# Mutating a minibinder against an adenylate kinase

The target is adenylate kinase isoenzyme 6 homolog from Attini.

Target sequence: MNTRRSLPNILLCGPPGVGKSTLANLLEEDTELNWIDVNKVAIDSGCVSEYDEELQCSIFDGNTLVKLMEDWMKKGGQIVDYRTADLFPPSWFDAVFVLKANNATLDDRLHKRWKTERKTKNKPDNNLGAEIFVIVIHETQESFNPEIVYELTNNVPEDMPINVDRILEWMEEWIKDNM

Starting binder: SPPISEQKLIRMAIVLFHAMGIPPPVLPRIIVIAQKKRMSEDDFIEFISKKFGSGAGNIARYALKLLEDPKFRELADQQTELSDQLKEGVKELQ

Predicted structure:
């Protein structure tokens, strides 16, 4: 007997600055889904393994974090927001949405996030963002059935409502299929 | 296997920043550690995997393969501000 969740679990992944948190927040506002911001959960719960003296940074304790999240994921209806897909059991998710943006958009968002001064604009015709996305999607496809992995472009503010609508449409079809 | 050149390590740091958001202060430390330990590409992948998880290691592996393409190297090299910051940070740690 296959135990089915009444609401889906989805993973939002992609490089930092791509808009995962904004999308997760909008979905949470518009649905009964619950947003799990993995970075915030790891920090708040103390799922940071130990301070690494060589790197002078803290590193997440993935095993403890997965154990903490297990009960939430069993309930269903979770939006998990994290940069990569491999931390989590593949069986947790009914869909994986990988966000991408062009390099200029990512660079602007990252400088704002780190509160650093921008010195020059990115050059025209720079496809670094496209190649970064290839790397990220390839890593995701090694972790998940490619049939549940979806790509979302988030270059301009107008993309966000479109992305929300696409996920809502997917969710409506998923709910019909799993009733 | 030969150790990764400083130029290739800088390119890898640029990729890791954009793909994973590894903080800019951490990136020069990754480079210096790789240099001090004379890491090969396989050593570097294992190092990244141990510190940041197997997904990060996979990202590093794919990025190293892509850096065999001159077009990808040029895209990374166009990140001149980050490249300069990395070079400066490496010098300060040495």
């Amino acid at each position: 007997m296959n135990t089915r969740r009444s609401l889906p679990n989805i993973l939002l992944c992609g490089p930092p600055g791509v808009g995962k948190s904004t999308l997760a927040n909008l979905l949470e506002e518009d649905t009964e889904l619950n947003w799990i911001d993995v970075n915030k959960v790891a920090i708040d719960s103390g799922c940071v393994s130990e301070y690494d003296e060589e790197l002078q940074c803290s590193i997440f304790d993935g095993n403890t974090l997965v154990k903490l999240m297990e009960d939430w994921m069993k309930k269903g209806g979770q939006i998990v927001d994290y940069r990569t897909a491999d931390l989590f059991p593949p069986s947790w998710f009914d869909a994986v949405f990988v966000l991408k943006a062009n390099n200029a958009t990512l660079d602007d968002r990252l400088h704002k996030r780190w509160k650093t001064e921008r010195k020059t604009k990115n050059k025209p015709d720079n496809n670094l963002g496209a190649e970064i996305f290839v790397i990220v999607i390839h890593e995701t496809q090694e972790s998940f059935n490619p049939e549940i992995v979806y790509e979302l472009t988030n270059n301009v503010p107008e993309d966000m409502p479109i992305n929300v609508d696409r996920i809502l449409e997917w969710m409506e079809e998923w709910i019909k299929d799993n009733m | 296997s030969p150790p990764i050149s400083e130029q290739k390590l800088i390119r890898m740091a640029i990729v890791l920043f954009h793909a994973m958001g590894i903080p800019p202060p951490v990136l020069p430390r990754i480079i210096v550690i790789a240099q001090k330990k004379r890491m090969s590409e396989d050593d570097f992948i294992e190092f990244i995997s141990k510190k940041f998880g197997s997904g990060a290691g996979n990202i590093a592996r794919y990025a190293l393969k892509l850096l065999e393409d001159p077009k990808f190297r040029e895209l990374a090299d166009q990140q001149t501000e980050l490249s300069d910051q990395l070079k400066e940070g490496v010098k300060e740690l040495q």

All structures and binding effects here are computed predictions, not laboratory measurements.

## 1. Lys51→Ala and Leu66→Ile

With Lys51→Ala and Leu66→Ile, would the starting binder be expected to hold the target more firmly?

Result: No, less firmly, by prediction, so the start remains the working design. Binder Lys51 forms salt bridges with target Asp52 and Glu54, while Leu66 rests against target Ile135. This candidate cannot be placed reliably on the target, so its contacts offer no explanation.

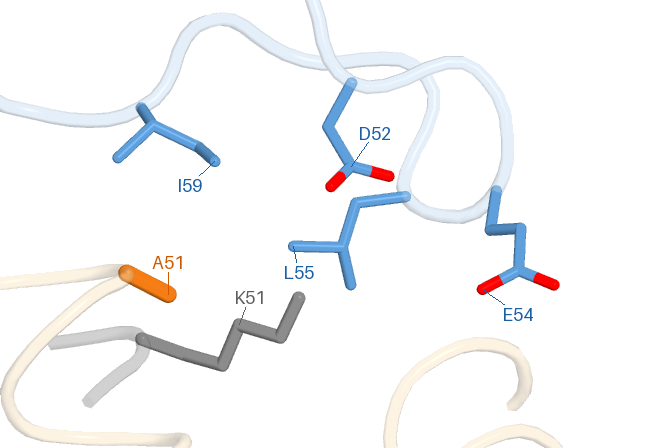
Lys51→Ala near target Asp52, Glu54, Leu55 and Ile59, with the old side chain gray, the new one orange and target residues blue. Each close-up shows one of several predicted models, with close polar atoms joined by dashes; only those that persist from model to model count as bonds in the text.

## 2. Met20→Leu and Ser54→Lys

True or false: Met20→Leu with Ser54→Lys strengthens modelled binding?

Result: True, predicted binding improves, and both are kept. Binder Leu20 settles against target Arg83, which methionine only grazes. Lys54 trades serine's hydrogen bond to target Asp86 for packing, bringing positive charge near that acid. Either mutation could be responsible.

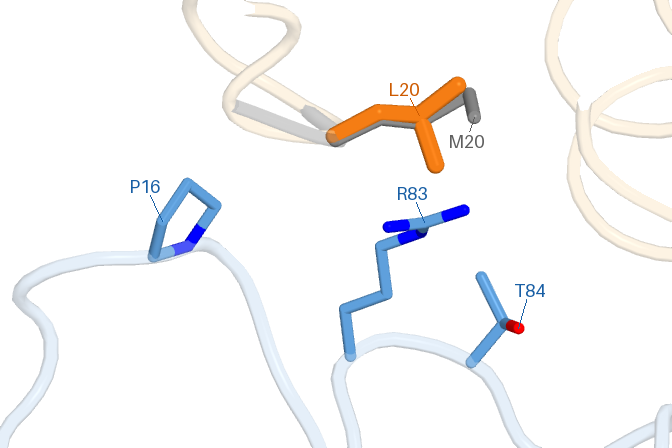
Met20→Leu beside target Pro16, Arg83 and Thr84.

## 3. Val15→Glu and Ile30→Trp

Is the Val15→Glu, Ile30→Trp candidate predicted to bind more tightly or more loosely than the working design?

Result: More loosely in the model, so both are dropped. Binder Val15 skims target Ile132 and Ile135, whereas Glu15 meets target Asn127 and Leu128. Trp30, like isoleucine, hardly reaches target Leu55. The binder shifts, perhaps because a charge suits the nonpolar patch poorly.

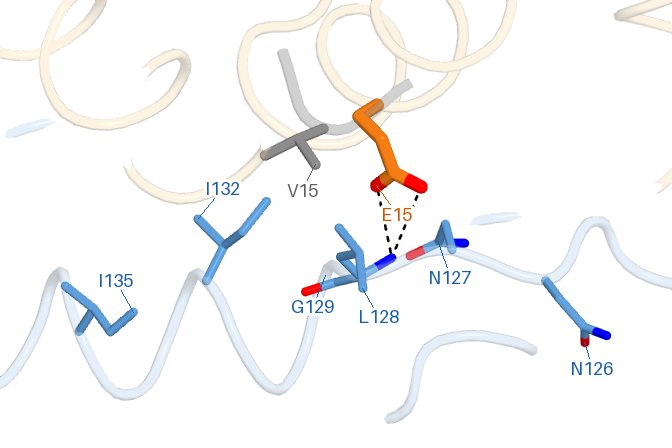
Val15→Glu near target Asn127, Leu128, Ile132 and Ile135.

## 4. Ile33→Asn and Lys54→Arg

Would you expect Ile33→Asn with Lys54→Arg to loosen the binder's hold?

Result: No, the predicted hold is about the same, and neither is kept. Binder residue 33 still lies against target Glu54. Arg54 gains a salt bridge to target Asp86, but binder Lys51 loses its bridge to Glu54, possibly offsetting the gain.

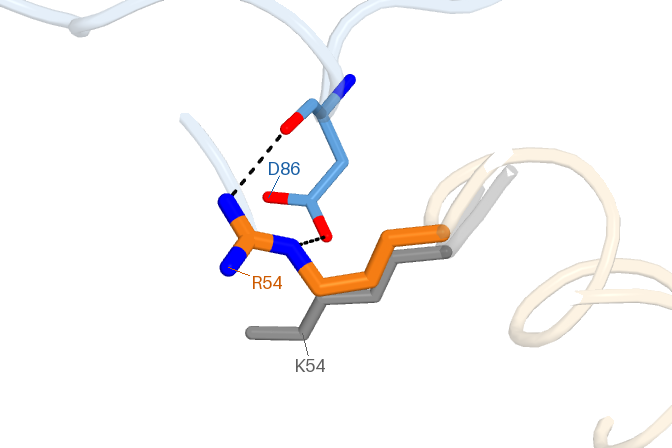
Lys54→Arg beside target Asp86.

## 5. Lys37→Arg and Leu66→Arg

Is weaker binding predicted for Lys37→Arg with Leu66→Arg?

Result: No, better binding is predicted, and both join the working design. Binder Arg37 preserves lysine's salt bridge with target Glu54. Arg66 retains leucine's packing against target Ile135 and adds a bridge to target Glu131, making it the likelier contributor, though neither mutation is tested alone.

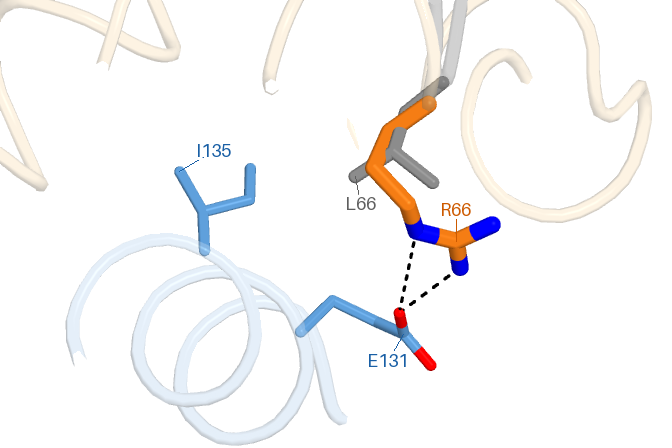
Leu66→Arg beside target Glu131 and Ile135.

## 6. Ile33→Asn and Leu75→Asn

If it carried Ile33→Asn and Leu75→Asn, would the binder be expected to grip more firmly?

Result: No, the modelled grip is about as firm, and neither is retained. Binder Asn33 draws back from target Glu54. Asn75 loses leucine's contact with target Asn126 but still meets Asn127 and Leu128 beside it. The lost packing appears dispensable.

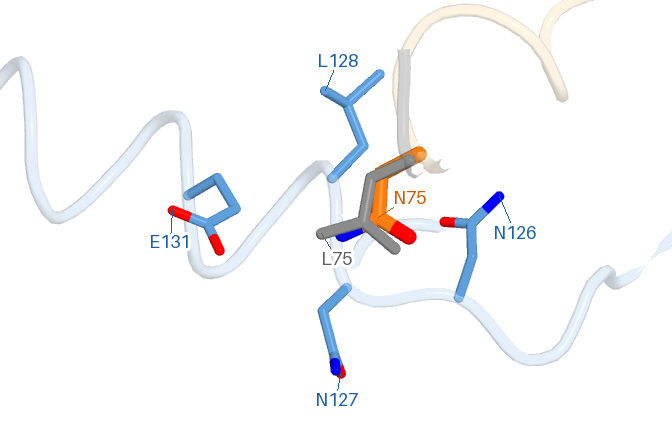
Leu75→Asn near target Asn126, Asn127, Leu128 and Glu131.

## 7. His18→Asn

True or false: His18→Asn strengthens computed binding?

Result: False; predicted binding is essentially unchanged, and His18 stays. The binder's histidine touches target Leu128 and Ile132, while the smaller asparagine reaches only Ile132, suggesting that the ring adds little.

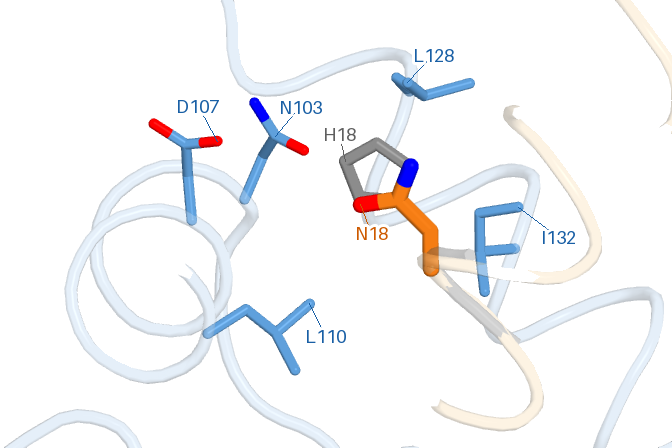
His18→Asn near target Leu110, Leu128 and Ile132.

## 8. Ile33→Thr and Ala56→Ile

Do Ile33→Thr and Ala56→Ile together make predicted binding tighter or looser?

Result: Looser, as computed, so both are discarded. Binder Thr33 maintains the contact with target Glu54. Ala56 merely brushes target Thr84, and the bulkier Ile56 only adds a faint touch on target Arg83. These contacts do not explain the decline.

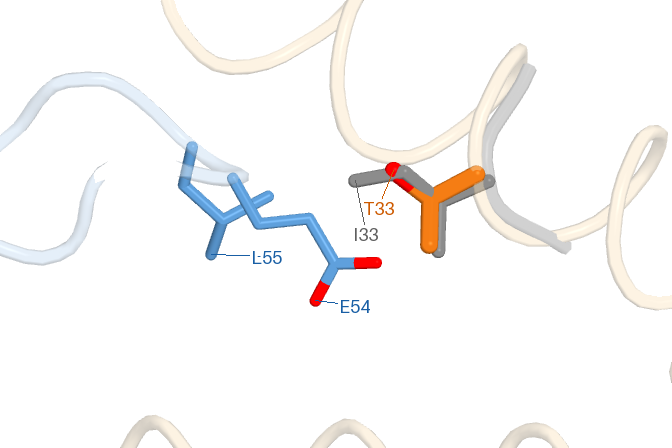
Ile33→Thr beside target Glu54 and Leu55.

## 9. Val15→Trp and Ile33→Tyr

Would you expect Val15→Trp with Ile33→Tyr to loosen the hold?

Result: Yes, the predicted hold loosens greatly, and neither is kept. Binder Trp15 spreads beyond target Ile132 onto Leu128, Glu131 and Ile135, and Tyr33 adds a hydrogen bond to target Glu54. However, binder Arg37 loses its bridge to Glu54, and binder Val26 and Lys51 leave target Leu55. The large rings may displace more useful contacts than they create.

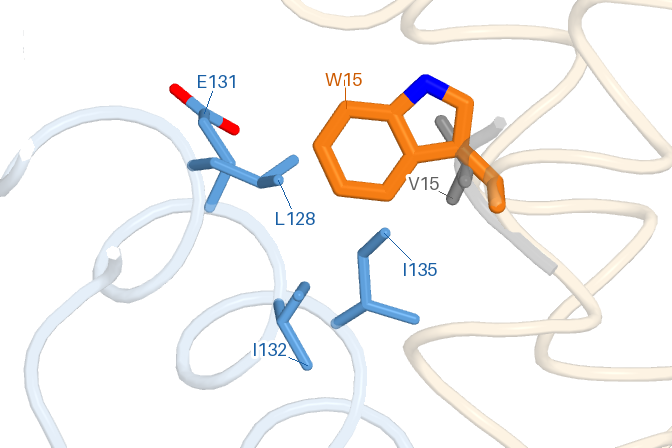
Val15→Trp among target Leu128, Glu131, Ile132 and Ile135.

## 10. Gly21→Trp and Pro23→Ile

Would poorer binding be expected from Gly21→Trp with Pro23→Ile?

Result: Yes, much weaker binding is predicted, and the working design stands. Binder Trp21 leans on target Pro16, which glycine scarcely reaches, but Ile23 loses proline's packing against target Trp114. Glycine permits unusual backbone angles and proline restricts them, so replacing both may also distort this binder loop.

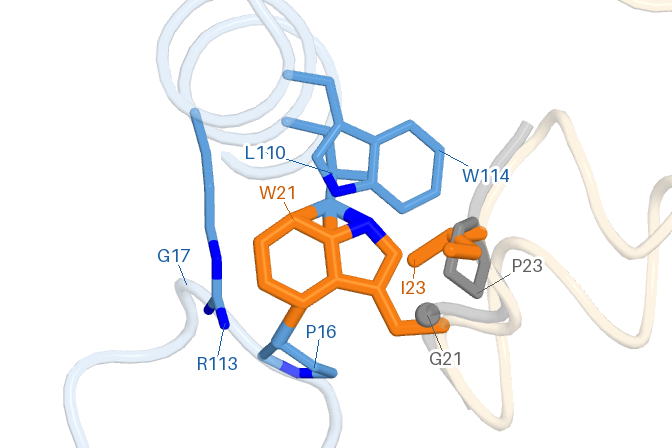
Gly21→Trp and Pro23→Ile near target Pro16 and Trp114.

## 11. Phe52→Leu and Gln78→Glu

Given Phe52→Leu and Gln78→Glu, would the binder be expected to hold on more firmly?

Result: No, about as firmly in the model, and neither is adopted. Binder Leu52 loses the ring's contact with target Leu55, but its backbone still hydrogen-bonds to target Arg83. Glu78 likewise preserves glutamine's hydrogen bond to target Asn126, which may explain the tolerance.

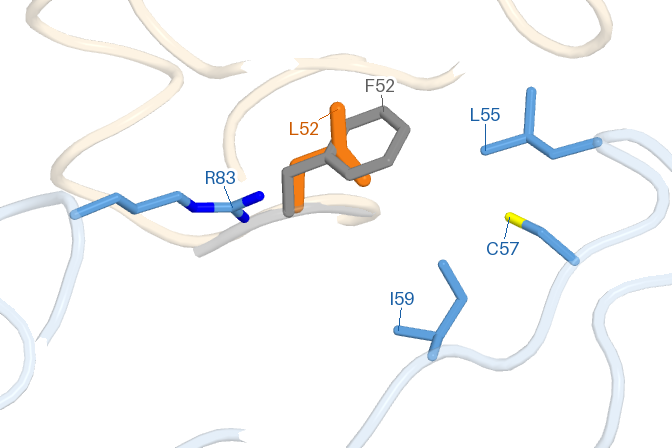
Phe52→Leu near target Leu55, Cys57, Ile59 and Arg83.

## 12. Leu20→Gln

True or false: Leu20→Gln strengthens modelled binding?

Result: False; predicted binding weakens, so Leu20 stays. The binder's leucine sits against target Arg83, whereas polar glutamine makes only glancing contact. A branched nonpolar group may better suit the hydrocarbon stretch of that arginine.

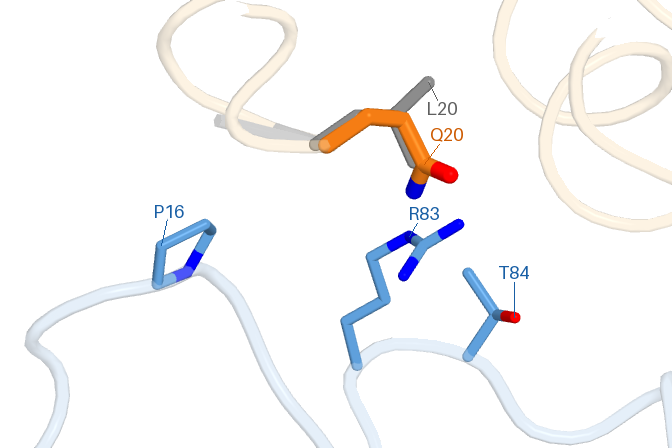
Leu20→Gln beside target Pro16, Arg83 and Thr84.

## 13. Gly55→Met and Arg66→Asn

Is the Gly55→Met, Arg66→Asn candidate expected to bind more tightly or more loosely?

Result: More loosely, by prediction, and both are set aside. Binder Met55 retains the backbone hydrogen bond to target Asp86 and adds packing around target Thr84 and Glu139. Short Asn66 forfeits the bridge to target Glu131 and most contact with target Ile135, a plausible cause, although methionine could also contribute.

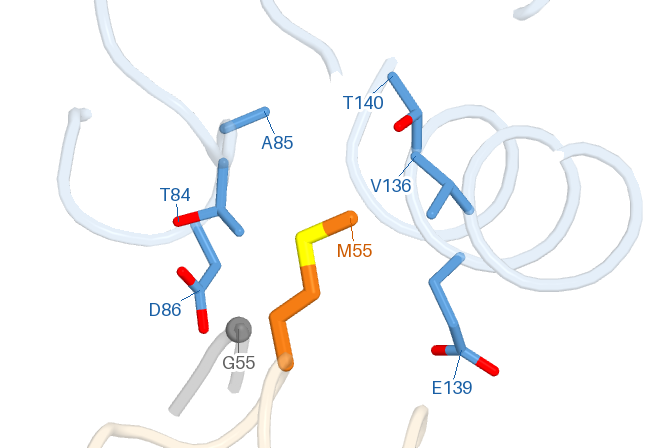
Gly55→Met near target Thr84, Ala85, Asp86, Glu139 and Thr140.

## 14. Tyr62→Lys and Leu75→Lys

Would you expect Tyr62→Lys with Leu75→Lys to loosen the hold?

Result: No, the computed hold is much the same, and neither is kept. Binder Lys62 preserves tyrosine's packing partners and forms salt bridges with target Glu139 and Glu142. Lys75 bridges to target Glu131 but leaves target Asn127 and Leu128. The cost of stripping water from these charges may cancel their benefit.

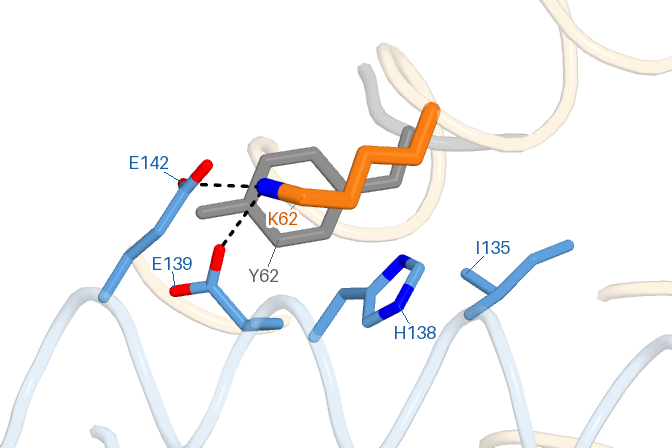
Tyr62→Lys beside target Ile135, His138, Glu139 and Glu142.

## 15. Ala63→Gly

Is the Ala63→Gly candidate predicted to bind less well?

Result: No, better binding is predicted, and the mutation is kept. In the binder's fourth helix, alanine and glycine alike only graze target Ile135. The contacts do not explain the gain, and glycine usually destabilizes helices.

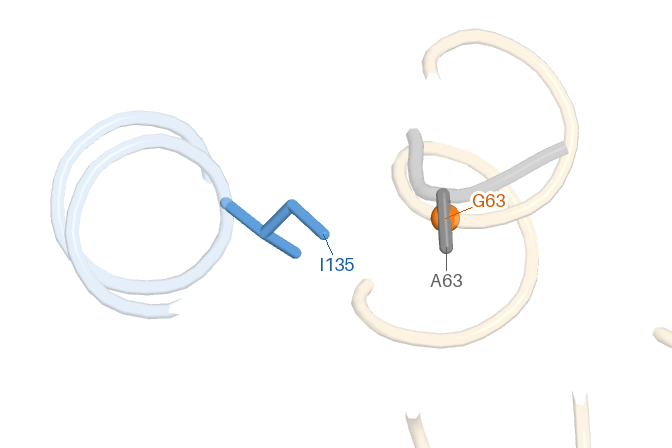
Ala63→Gly near target Ile135.

## 16. Arg29→Tyr

With Arg29→Tyr, would the binder be expected to hold the target more firmly?

Result: No, less firmly in the model, so Arg29 stays. Both binder side chains lie against target Leu55 and Gln56, but only arginine hydrogen-bonds to Gln56. Losing that bond probably accounts for the difference.

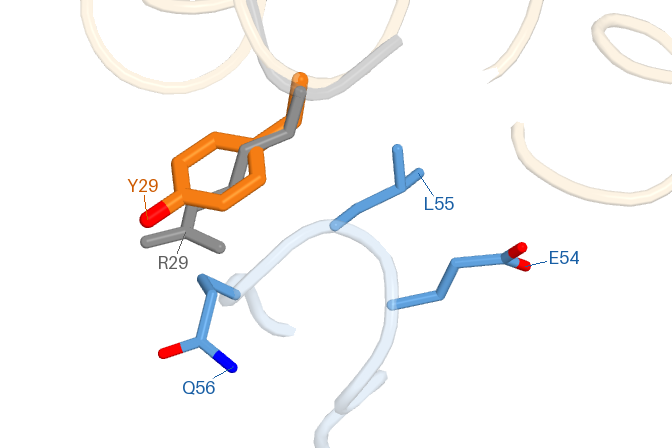
Arg29→Tyr beside target Glu54, Leu55 and Gln56.

## What does this target want from a binder?

The best design carries Met20→Leu, Lys37→Arg, Ser54→Lys, Ala63→Gly and Leu66→Arg, and is predicted to bind far better than the start.

Final binder: SPPISEQKLIRMAIVLFHALGIPPPVLPRIIVIAQKRRMSEDDFIEFISKKFGKGAGNIARYGLKRLEDPKFRELADQQTELSDQLKEGVKELQ

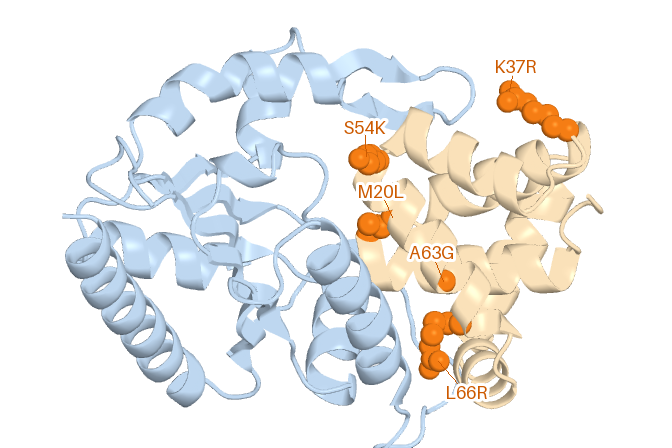
The final complex, with the target pale blue, the binder pale orange and side chains that differ from the start as orange spheres.

In single mutations, the predictions favor nonpolar binder Leu20 against target Arg83, hydrogen-bonding Arg29 at target Gln56, and tiny Gly63. Paired mutations suggest a long, positive Arg66 spanning target Glu131 and Ile135.

The modelled interface also sets binder Arg37, Lys51 and Lys54 against the target's acidic Asp52, Glu54 and Asp86. Nonpolar binder Phe17, Pro23 and Pro24 meet target Trp114, while binder Val15, Ile59 and Phe72 cover the target helix bearing Ile132 and Ile135. Binder positions 18, 52, 62, 75 and 78 tolerate the substitutions tried, as does 33 with asparagine.

The predictions favor avoiding glutamine at binder position 20 and tyrosine at 29. On paired evidence only, they also discourage bulk or negative charge at 15, removing Lys51, and replacing the loop's Gly21 and Pro23. Extra contacts alone do not ensure better predicted binding, especially when existing ones are lost.